# Fitting a nanobody to a cupin surface

How can a binder cover oily side chains without stranding the polar groups beside them? The target, a cupin domain-containing protein from Burkholderiaceae, presents aromatic and methionine side chains on strands bordered by acidic loops. Burying nonpolar surface is generally favorable, but any charge or backbone group that loses its water needs a new partner.

Target sequence: MGLVTVDDRQRYAIDARDWMPMKIGEAALPGFFWIPVSGDESGAWASYWMKLEPGARSVMHRHGATELLLILEGVFSDADGADYHAGEVVTYAAGSTHSSYSATGCIVLVVTAADSRVAA

Starting nanobody: EVKLVESGGGLVQPGGSLRLSCAASGSNSRFHYTGWYRQTPGKQRDLVADISIGGRKKYGDSVKGRFTISRDNTKNTVYLQMNSLKPEDTAVYYCYGWNVFSGKYWGQGTQVTVSS

Here is the predicted structure of the unmutated complex.
């Protein structure tokens, strides 16, 4: 049984200087920012930090794959009035649609199937 | 639009050194992985080196100990220091980056020629 070495692990922490504006296609999502975390180059999955500024709201969008969100701070809300708080996890099935927002702002970890948009 | 711009290629004698740079710009130009592949005519692109956003480095077997990849996050630039160059290192070197929104993206390539 092999033990984990320093070369087998990676630490990730948010550095506020790394936030990039989020886009869907060419359309900017005002108040949404992201930082890449880990992912699989083969396209099986990826993860990233996501930040919503207070009052940020997305347009209605469809999930191409199952998506998992872990709320790290603040409140993440769906347009139907559901609120998710720090420590909570919410998942969205592939093919689902919603719009989301945060009145107070929030930071979340997102994990989703990656690269399915680039695999033809 | 994501842009990857390579520089630093050229002609060098065996045993010499070159340093390649790859600057990334544009929206969504931060990558989960970035680095270099190289290609000789008639062959597939081979991994030379890459670096993850968390700093883990990976090298192709033929360049271990001679090439070093590094990243300057403030300039969004990745460097490849190539030492002890050999004629078999002659190739077009392509910068690449990958993230969940852009997928895999390639630069235009820069020629490295190792010849006496």
């Amino acid at each position: 049984m092999g033990l984990v070495t320093v070369d087998d692990r990676q630490r990730y922490a948010i550095d506020a200087r790394d936030w990039m504006p989020m886009k869907i296609g060419e359309a900017a999502l005002p108040g949404f920012f992201w930082i890449p975390v880990s992912g699989d180059e083969s396209g099986a999955w990826a993860s990233y930090w996501m930040k919503l500024e207070p009052g940020a709201r997305s347009v209605m969008h469809r999930h191409g794959a199952t998506e998992l969100l872990l709320i790290l701070e603040g409140v993440f809300s769906d347009a139907d009035g559901a609120d998710y708080h720090a420590g909570e996890v919410v998942t969205y099935a592939a093919g689902s649609t919603h719009s989301s927002y945060s009145a107070t702002g929030c930071i979340v970890l997102v994990v989703t199937a990656a690269d399915s948009r680039v695999a033809a | 639009e994501v842009k990857l711009v390579e520089s630093g290629g050229g002609l060098v004698q065996p045993g010499g050194s070159l340093r390649l740079s790859c600057a990334a710009s544009g929206s969504n130009s931060r990558f989960h992985y970035t680095g270099w592949y190289r290609q000789t005519p008639g062959k597939q692109r081979d991994l030379v080196a890459d670096i993850s956003i968390g700093g883990r480095k990976k090298y192709g077997d033929s360049v271990k100990g001679r090439f070093t990849i590094s990243r300057d996050n403030t300039k969004n630039t990745v460097y490849l220091q190539m030492n002890s160059l050999k004629p078999e290192d002659t190739a077009v070197y392509y910068c690449y980056g990958w993230n969940v929104f852009s997928g895999k993206y390639w630069g235009q390539g820069t020629q490295v020629t190792v010849s006496s």

All structures and outcomes here come from computation, and none has been checked in the laboratory. Residues are numbered sequentially along each chain, not by an antibody scheme. Mutations are always in the binder, whose recognition loops are CDR1, CDR2 and CDR3. Each round starts from the running best.

## CDR1 and CDR3

Round 1. The starting design has no reliable placement on the target, so its contacts are unknown. What do N28D in CDR1 and Y96L and S102R in CDR3 do?

Prediction: The modelled interaction gets weaker, and the starting design stays. Placement remains uncertain, leaving no contacts to explain the change.

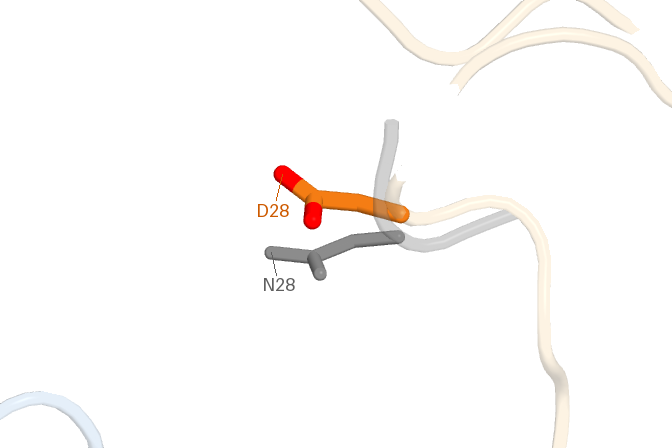
The N28D site, with the old side chain gray and the new one orange; target residues, blue in close-ups, are too distant to appear here. These views use one predicted model apiece and draw its polar contacts as dashes; the text goes by what most predictions agree on, which may be fewer bonds.

Round 2. What happens when F31S and Y33Q replace two CDR1 aromatics, also without known contacts, with polar residues?

Prediction: The modelled interaction becomes much stronger, and both mutations are carried forward. The binder now has a defined position, yet S31 only grazes target P36 and Q33 has no consistent partner. One or both rings may have obstructed this fit, but their effects cannot be separated.

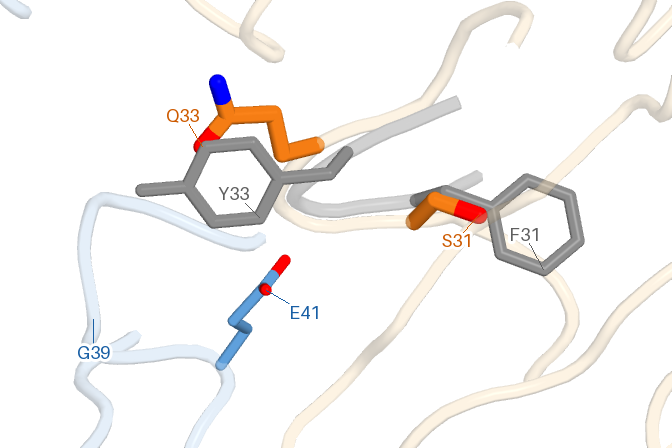
Y33Q and F31S, shown with target G39 and E41.

Round 3. Binder G26 makes no lasting contact with the target. How does G26R fare?

Prediction: The modelled interaction is far weaker, with no dependable pose, so glycine stays. The loop may need its backbone flexibility or lack room for arginine.

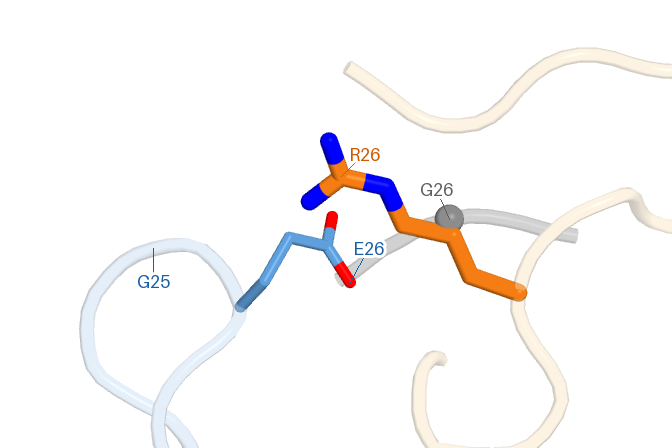
G26R, shown with target G25 and E26.

## CDR1 and the target's strands

Round 4. Binder R30 hydrogen-bonds to the backbone of target D18 and lies against target M20, W34 and P36. What does R30F change?

Prediction: It strengthens the modelled interaction and joins the running best. F30 gives up the hydrogen bond but rests against target D18, M20, W34 and P36, while binder framework residue N73 gains contact with target D18. This largely nonpolar patch probably suits a neutral ring better than a charged side chain.

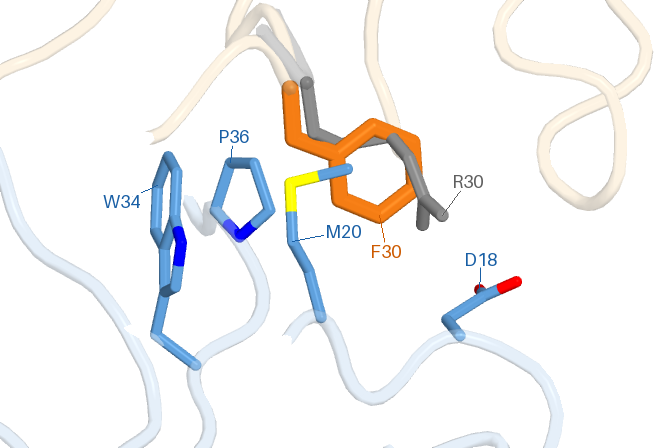
R30F with target D18, M20, W34 and P36.

Round 5. Binder S27 hydrogen-bonds to target E26, S29 brushes target M20, and F30 covers the nonpolar patch. What follows from S27N, S29D and F30M?

Prediction: The modelled interaction weakens, and the set is dropped. N27 meets target K23, D29 skims target W34, and M30 retains the patch but loses target D18. Binder K58 gains a salt bridge to target E41, but N73 loses target D18 and H32 loses target V37. These losses may outweigh the gains.

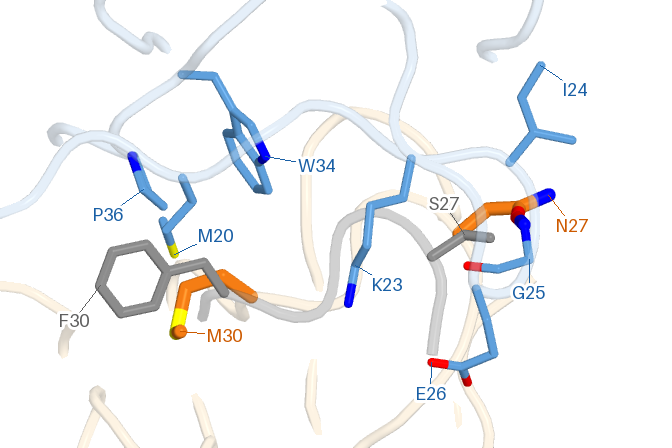
F30M and S27N with target M20, K23, E26, W34 and P36.

## Across the strands to the loop at target E41

Round 6. Binder H32 sits against target P36, V37 and S38 and hydrogen-bonds to the target S47 backbone. In CDR3, N99 touches target W34 and K104 forms a salt bridge with target E41. How do H32Y, N99D and K104R fare?

Prediction: A much weaker modelled interaction results, and the running best stands. No reliable pose remains. Tyrosine may be too long for the histidine site, or aspartate poorly suited to lying against tryptophan.

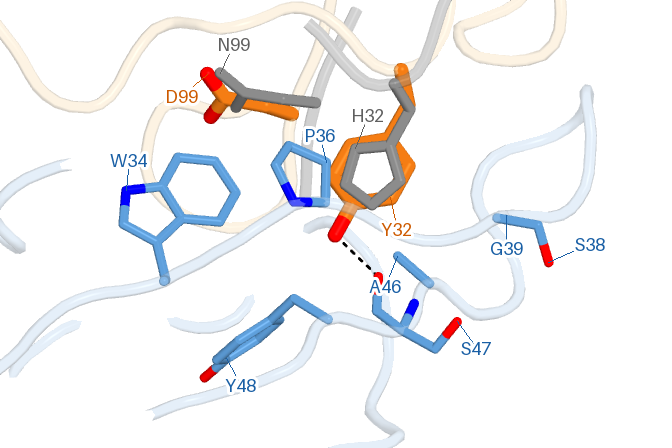
H32Y and N99D with target W34, P36, S38, S47 and Y48.

Round 7. Binder N28 hydrogen-bonds to the target K23 backbone and contacts target K23 and W34. Y96 just reaches target E41, and G103 has no regular partner. What do N28D, Y96L and G103L do?

Prediction: They greatly weaken the modelled interaction and are discarded. The binder's position becomes uncertain. Aspartate lacks asparagine's side-chain hydrogen-bond donor, which could matter, although either leucine might also disturb CDR3.

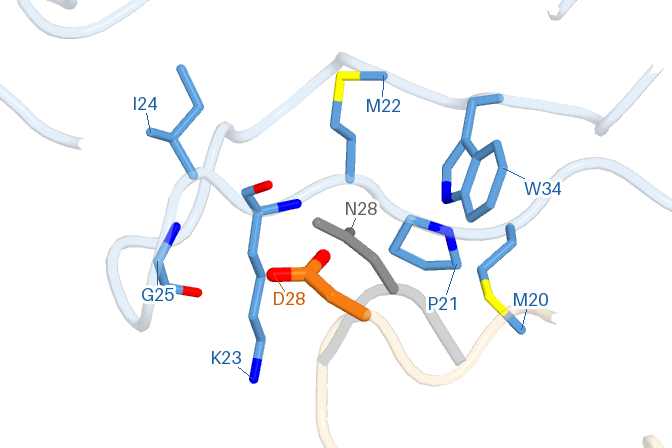
N28D with target M22, K23, I24 and W34.

Round 8. Binder H32 contacts target P36 through S38 and the target S47 backbone. What if H32A is made alone?

Prediction: The modelled interaction gets far weaker and loses its defined pose, so histidine is retained. This single mutation isolates position 32. Its importance likely comes from a ring that both fills space and forms a hydrogen bond.

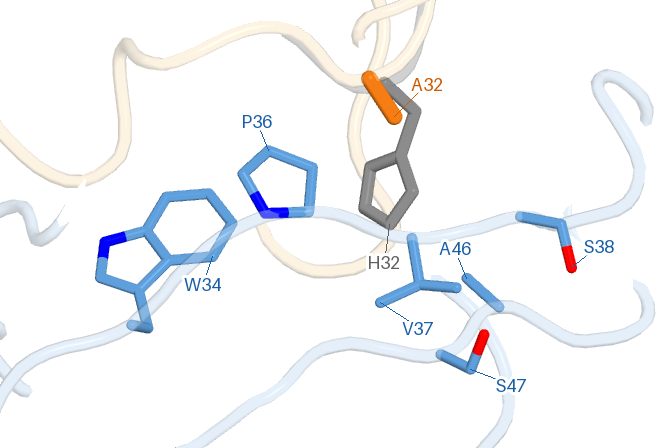
H32A with target P36, V37, S38 and S47.

Round 9. Binder W98 lies along target G39, D40 and E41, while S102 has no stable contact. What comes of W98K and S102H?

Prediction: The modelled interaction weakens sharply, and neither is kept. The binder cannot be placed reliably. Although lysine complements an acidic loop in charge, it may be a poor substitute for tryptophan's broad surface.

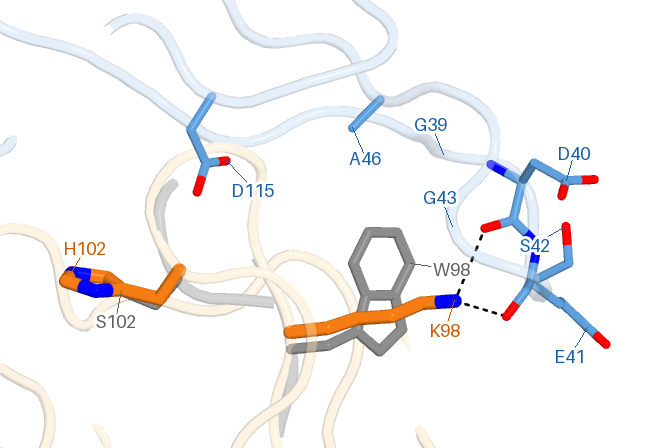
W98K and S102H with target G39, D40, E41 and D115.

Round 10. Binder N28 bonds to the target K23 backbone, and S29 lightly touches target M20. How do N28I and S29N compare?

Prediction: The pair is rejected, with a much weaker modelled interaction and no clear pose. Isoleucine cannot form a side-chain hydrogen bond, a plausible cause, though S29N may contribute.

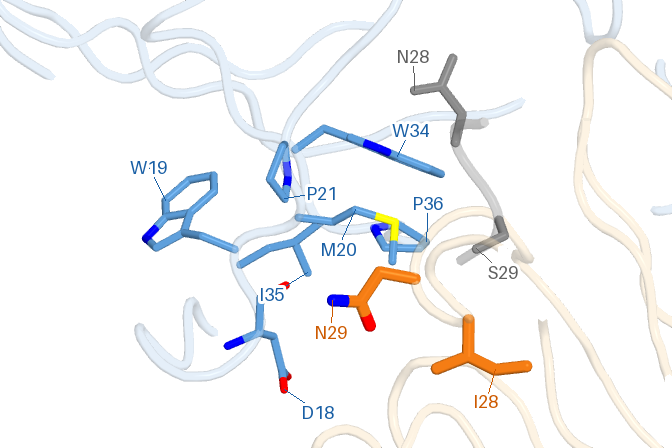
N28I and S29N with target D18, M20, P21, W34 and P36.

Round 11. Binder S29 skims target M20, F30 spans target D18, M20, W34 and P36, and K104 pairs with target E41. What do S29D, F30N and K104R bring?

Prediction: The modelled interaction becomes far weaker, leaving the running best unchanged. D29 still skims target M20, N30 retains only target M20 and P36, and R104 grazes target E41 without a salt bridge. The H32 and N73 losses of round 5 recur, although binder K58 pairs with target E41 and W98 reaches target G43. A polar amide on the nonpolar patch may be costly, as may D29, which both rounds share.

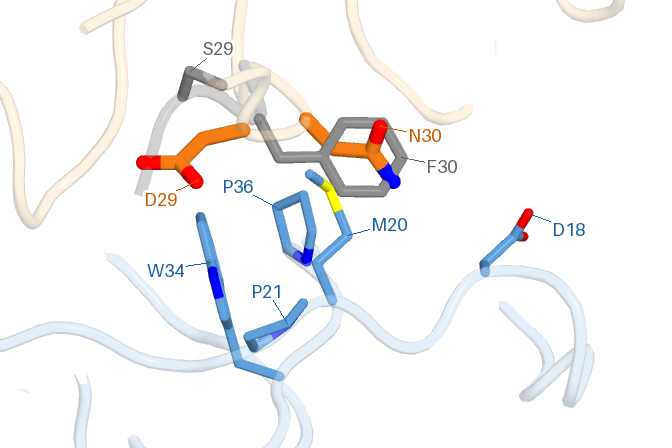
F30N and S29D with target D18, M20, P21, W34 and P36.

## CDR3 around target Y48

Round 12. Binder W98 lines target G39 through E41, and F101 nestles against target M22, W34 and Y48. What is the effect of W98R and F101M?

Prediction: The modelled interaction is greatly weakened, so both aromatics stay. No trustworthy pose emerges. Flexible chains may fail to reproduce the packing of flat rings.

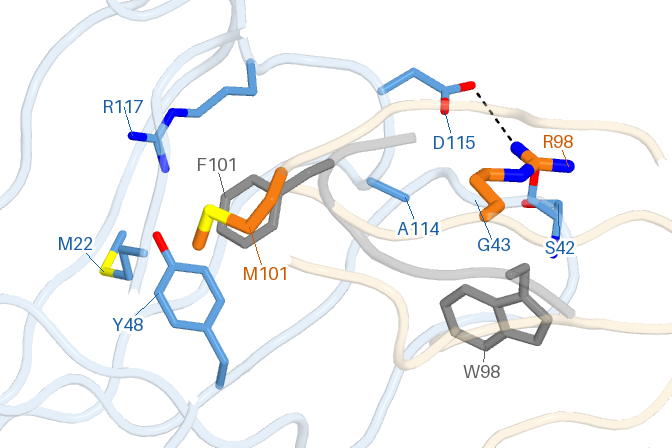
W98R and F101M with target M22, S42, G43, Y48 and D115.

Round 13. Binder V100 contacts target A46 and Y48 and shares a backbone-to-backbone hydrogen bond with target D115. N28 bonds to target K23, and K104 to target E41. What about N28E, V100Y and K104Y?

Prediction: Together they make the modelled interaction much weaker and are set aside. The pose is unresolved. Crowding at position 100, loss of a donor at 28 and loss of charge at 104 are all possible causes.

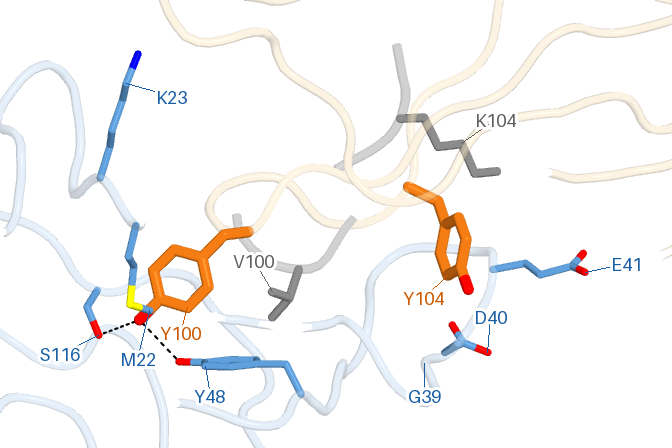
V100Y and K104Y with target M22, D40, E41 and Y48.

## CDR2 and its neighboring loops

Round 14. In CDR2, I53 touches target Y12, P36 and V37, while R56 contacts target D7 and Q10 and bonds to the former's backbone. Binder H32 bonds to target S47. How do H32Y, I53A and R56Y fare?

Prediction: The modelled interaction turns far weaker, with no settled placement, and none is adopted. H32Y also appears in round 6, making it a suspect, but the CDR2 mutations could share responsibility.

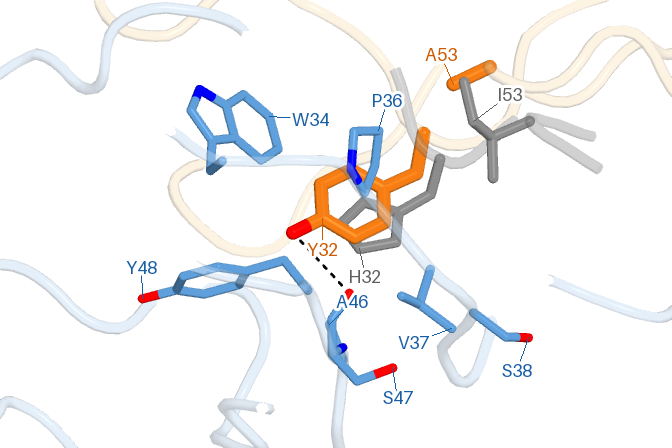
H32Y and I53A with target P36, V37, S38 and S47.

Round 15. Binder F30 rests on target D18, M20, W34 and P36. What does F30A do by itself?

Prediction: It leaves the modelled interaction much weaker, so F30 remains. A30 touches only target W34 and P36, while binder W98 gains target A46. In this setting, a methyl group apparently covers too little of the patch.

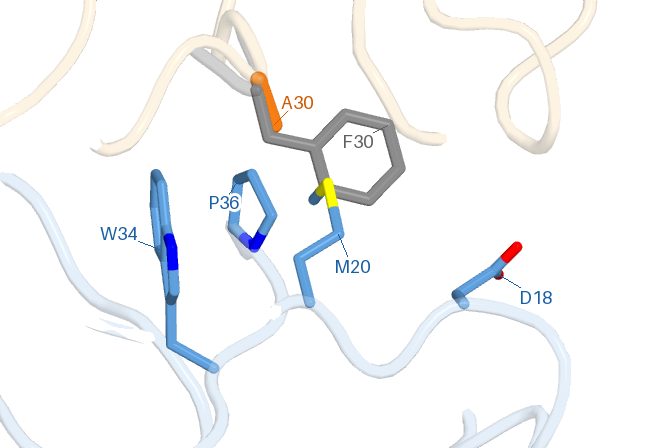
F30A with target D18, M20, W34 and P36.

Round 16. Binder Y96 has only glancing contact with target E41. What happens with Y96G?

Prediction: The modelled interaction gets weaker, and tyrosine stays. G96 has no persistent contact, though binder R56 gains a backbone hydrogen bond with target Q10 and W98 meets target A46. The contacts do not readily explain the decline; tyrosine may help support CDR3.

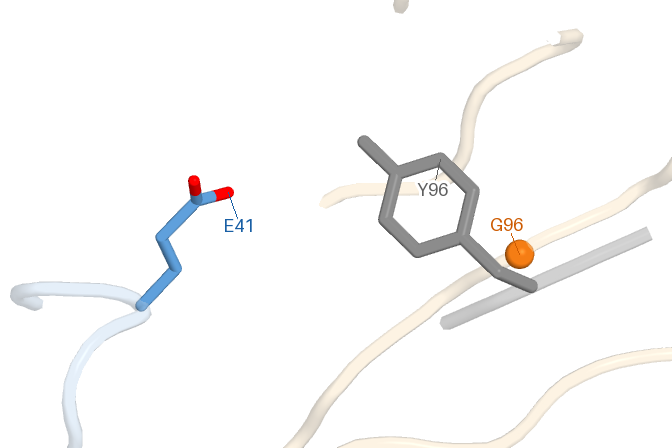
Y96G with target E41.

Round 17. Binder G54 brushes target Y12, W98 lines target G39 through E41, and F101 meets target M22, W34 and Y48. What results from G54I, W98F and F101Y?

Prediction: The modelled interaction weakens greatly, and the running best holds. With no reliable pose, the cause is uncertain: isoleucine may crowd CDR2, or the CDR3 sites may need particular ring shapes.

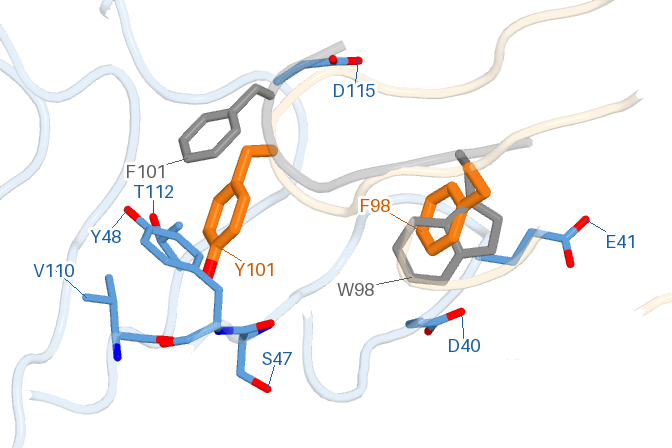
F101Y and W98F with target D40, E41, Y48, T112 and D115.

Round 18. Binder S27 bonds to target E26, F30 covers target D18 and the nonpolar patch, and I53 contacts target Y12, P36 and V37. What do S27A, F30A and I53S do?

Prediction: The modelled interaction gets stronger, and all three enter the running best. A27 lies against target K23, and A30 reaches target M20 as well as W34 and P36. S53 touches target P36 and hydrogen-bonds to the backbone of target P36 and V37. Since F30A alone is strongly unfavorable, one or both companions appear to compensate, perhaps through the new bonds and a closer fit.

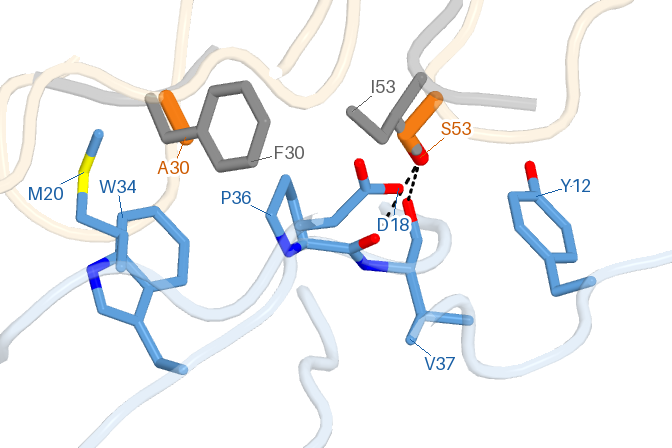
F30A and I53S with target Y12, D18, M20, W34, P36 and V37.

## The whole interface

The overall best is the round 18 design, carrying S27A, R30A, F31S, Y33Q and I53S relative to the start. Its modelled interaction is far stronger than the starting design's, and its interface is predicted with confidence.

Final nanobody: EVKLVESGGGLVQPGGSLRLSCAASGANSASHQTGWYRQTPGKQRDLVADISSGGRKKYGDSVKGRFTISRDNTKNTVYLQMNSLKPEDTAVYYCYGWNVFSGKYWGQGTQVTVSS

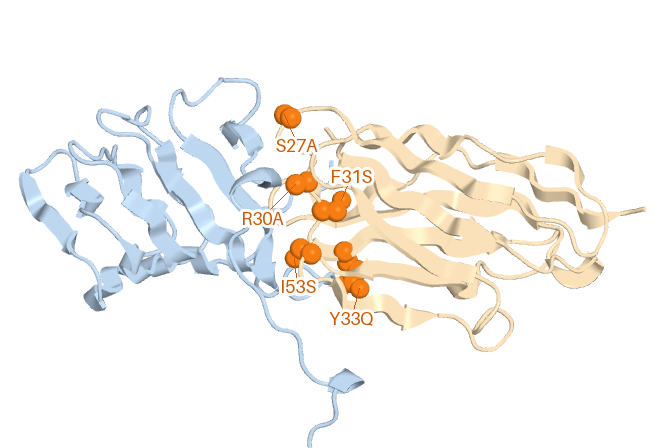
The final complex, with the target pale blue, the binder pale orange and side chains that differ from the start as orange spheres.

In CDR1, the predictions favor histidine at 32, against target P36 through S38 and bonded to the target S47 backbone. They also favor the polar S31 and Q33 pair over the original aromatics. Position 30 suits a nonpolar side chain whose size depends on its neighbors: phenylalanine with S27 and I53, or alanine with A27 and S53.

In CDR3, the favored design places W98 along target G39 through E41, compact V100 against target A46, Y48 and A114, and F101 against target M22, W34 and Y48. Polar binder residues complete the interface. N28, S53 and R56 bond to target backbone, S52 to target Q10 and N73 to target D18, while K104 pairs with target E41. These positions are changed only in groups or not at all, so their individual importance is less certain.

The predictions argue against arginine at binder position 26, alanine at 32 and glycine at 96, and against combinations that replace N28, W98, V100, F101 or K104. Overall, they favor nonpolar cover for the target's strands with well-placed hydrogen bonds alongside, each side chain sized to suit its neighbors.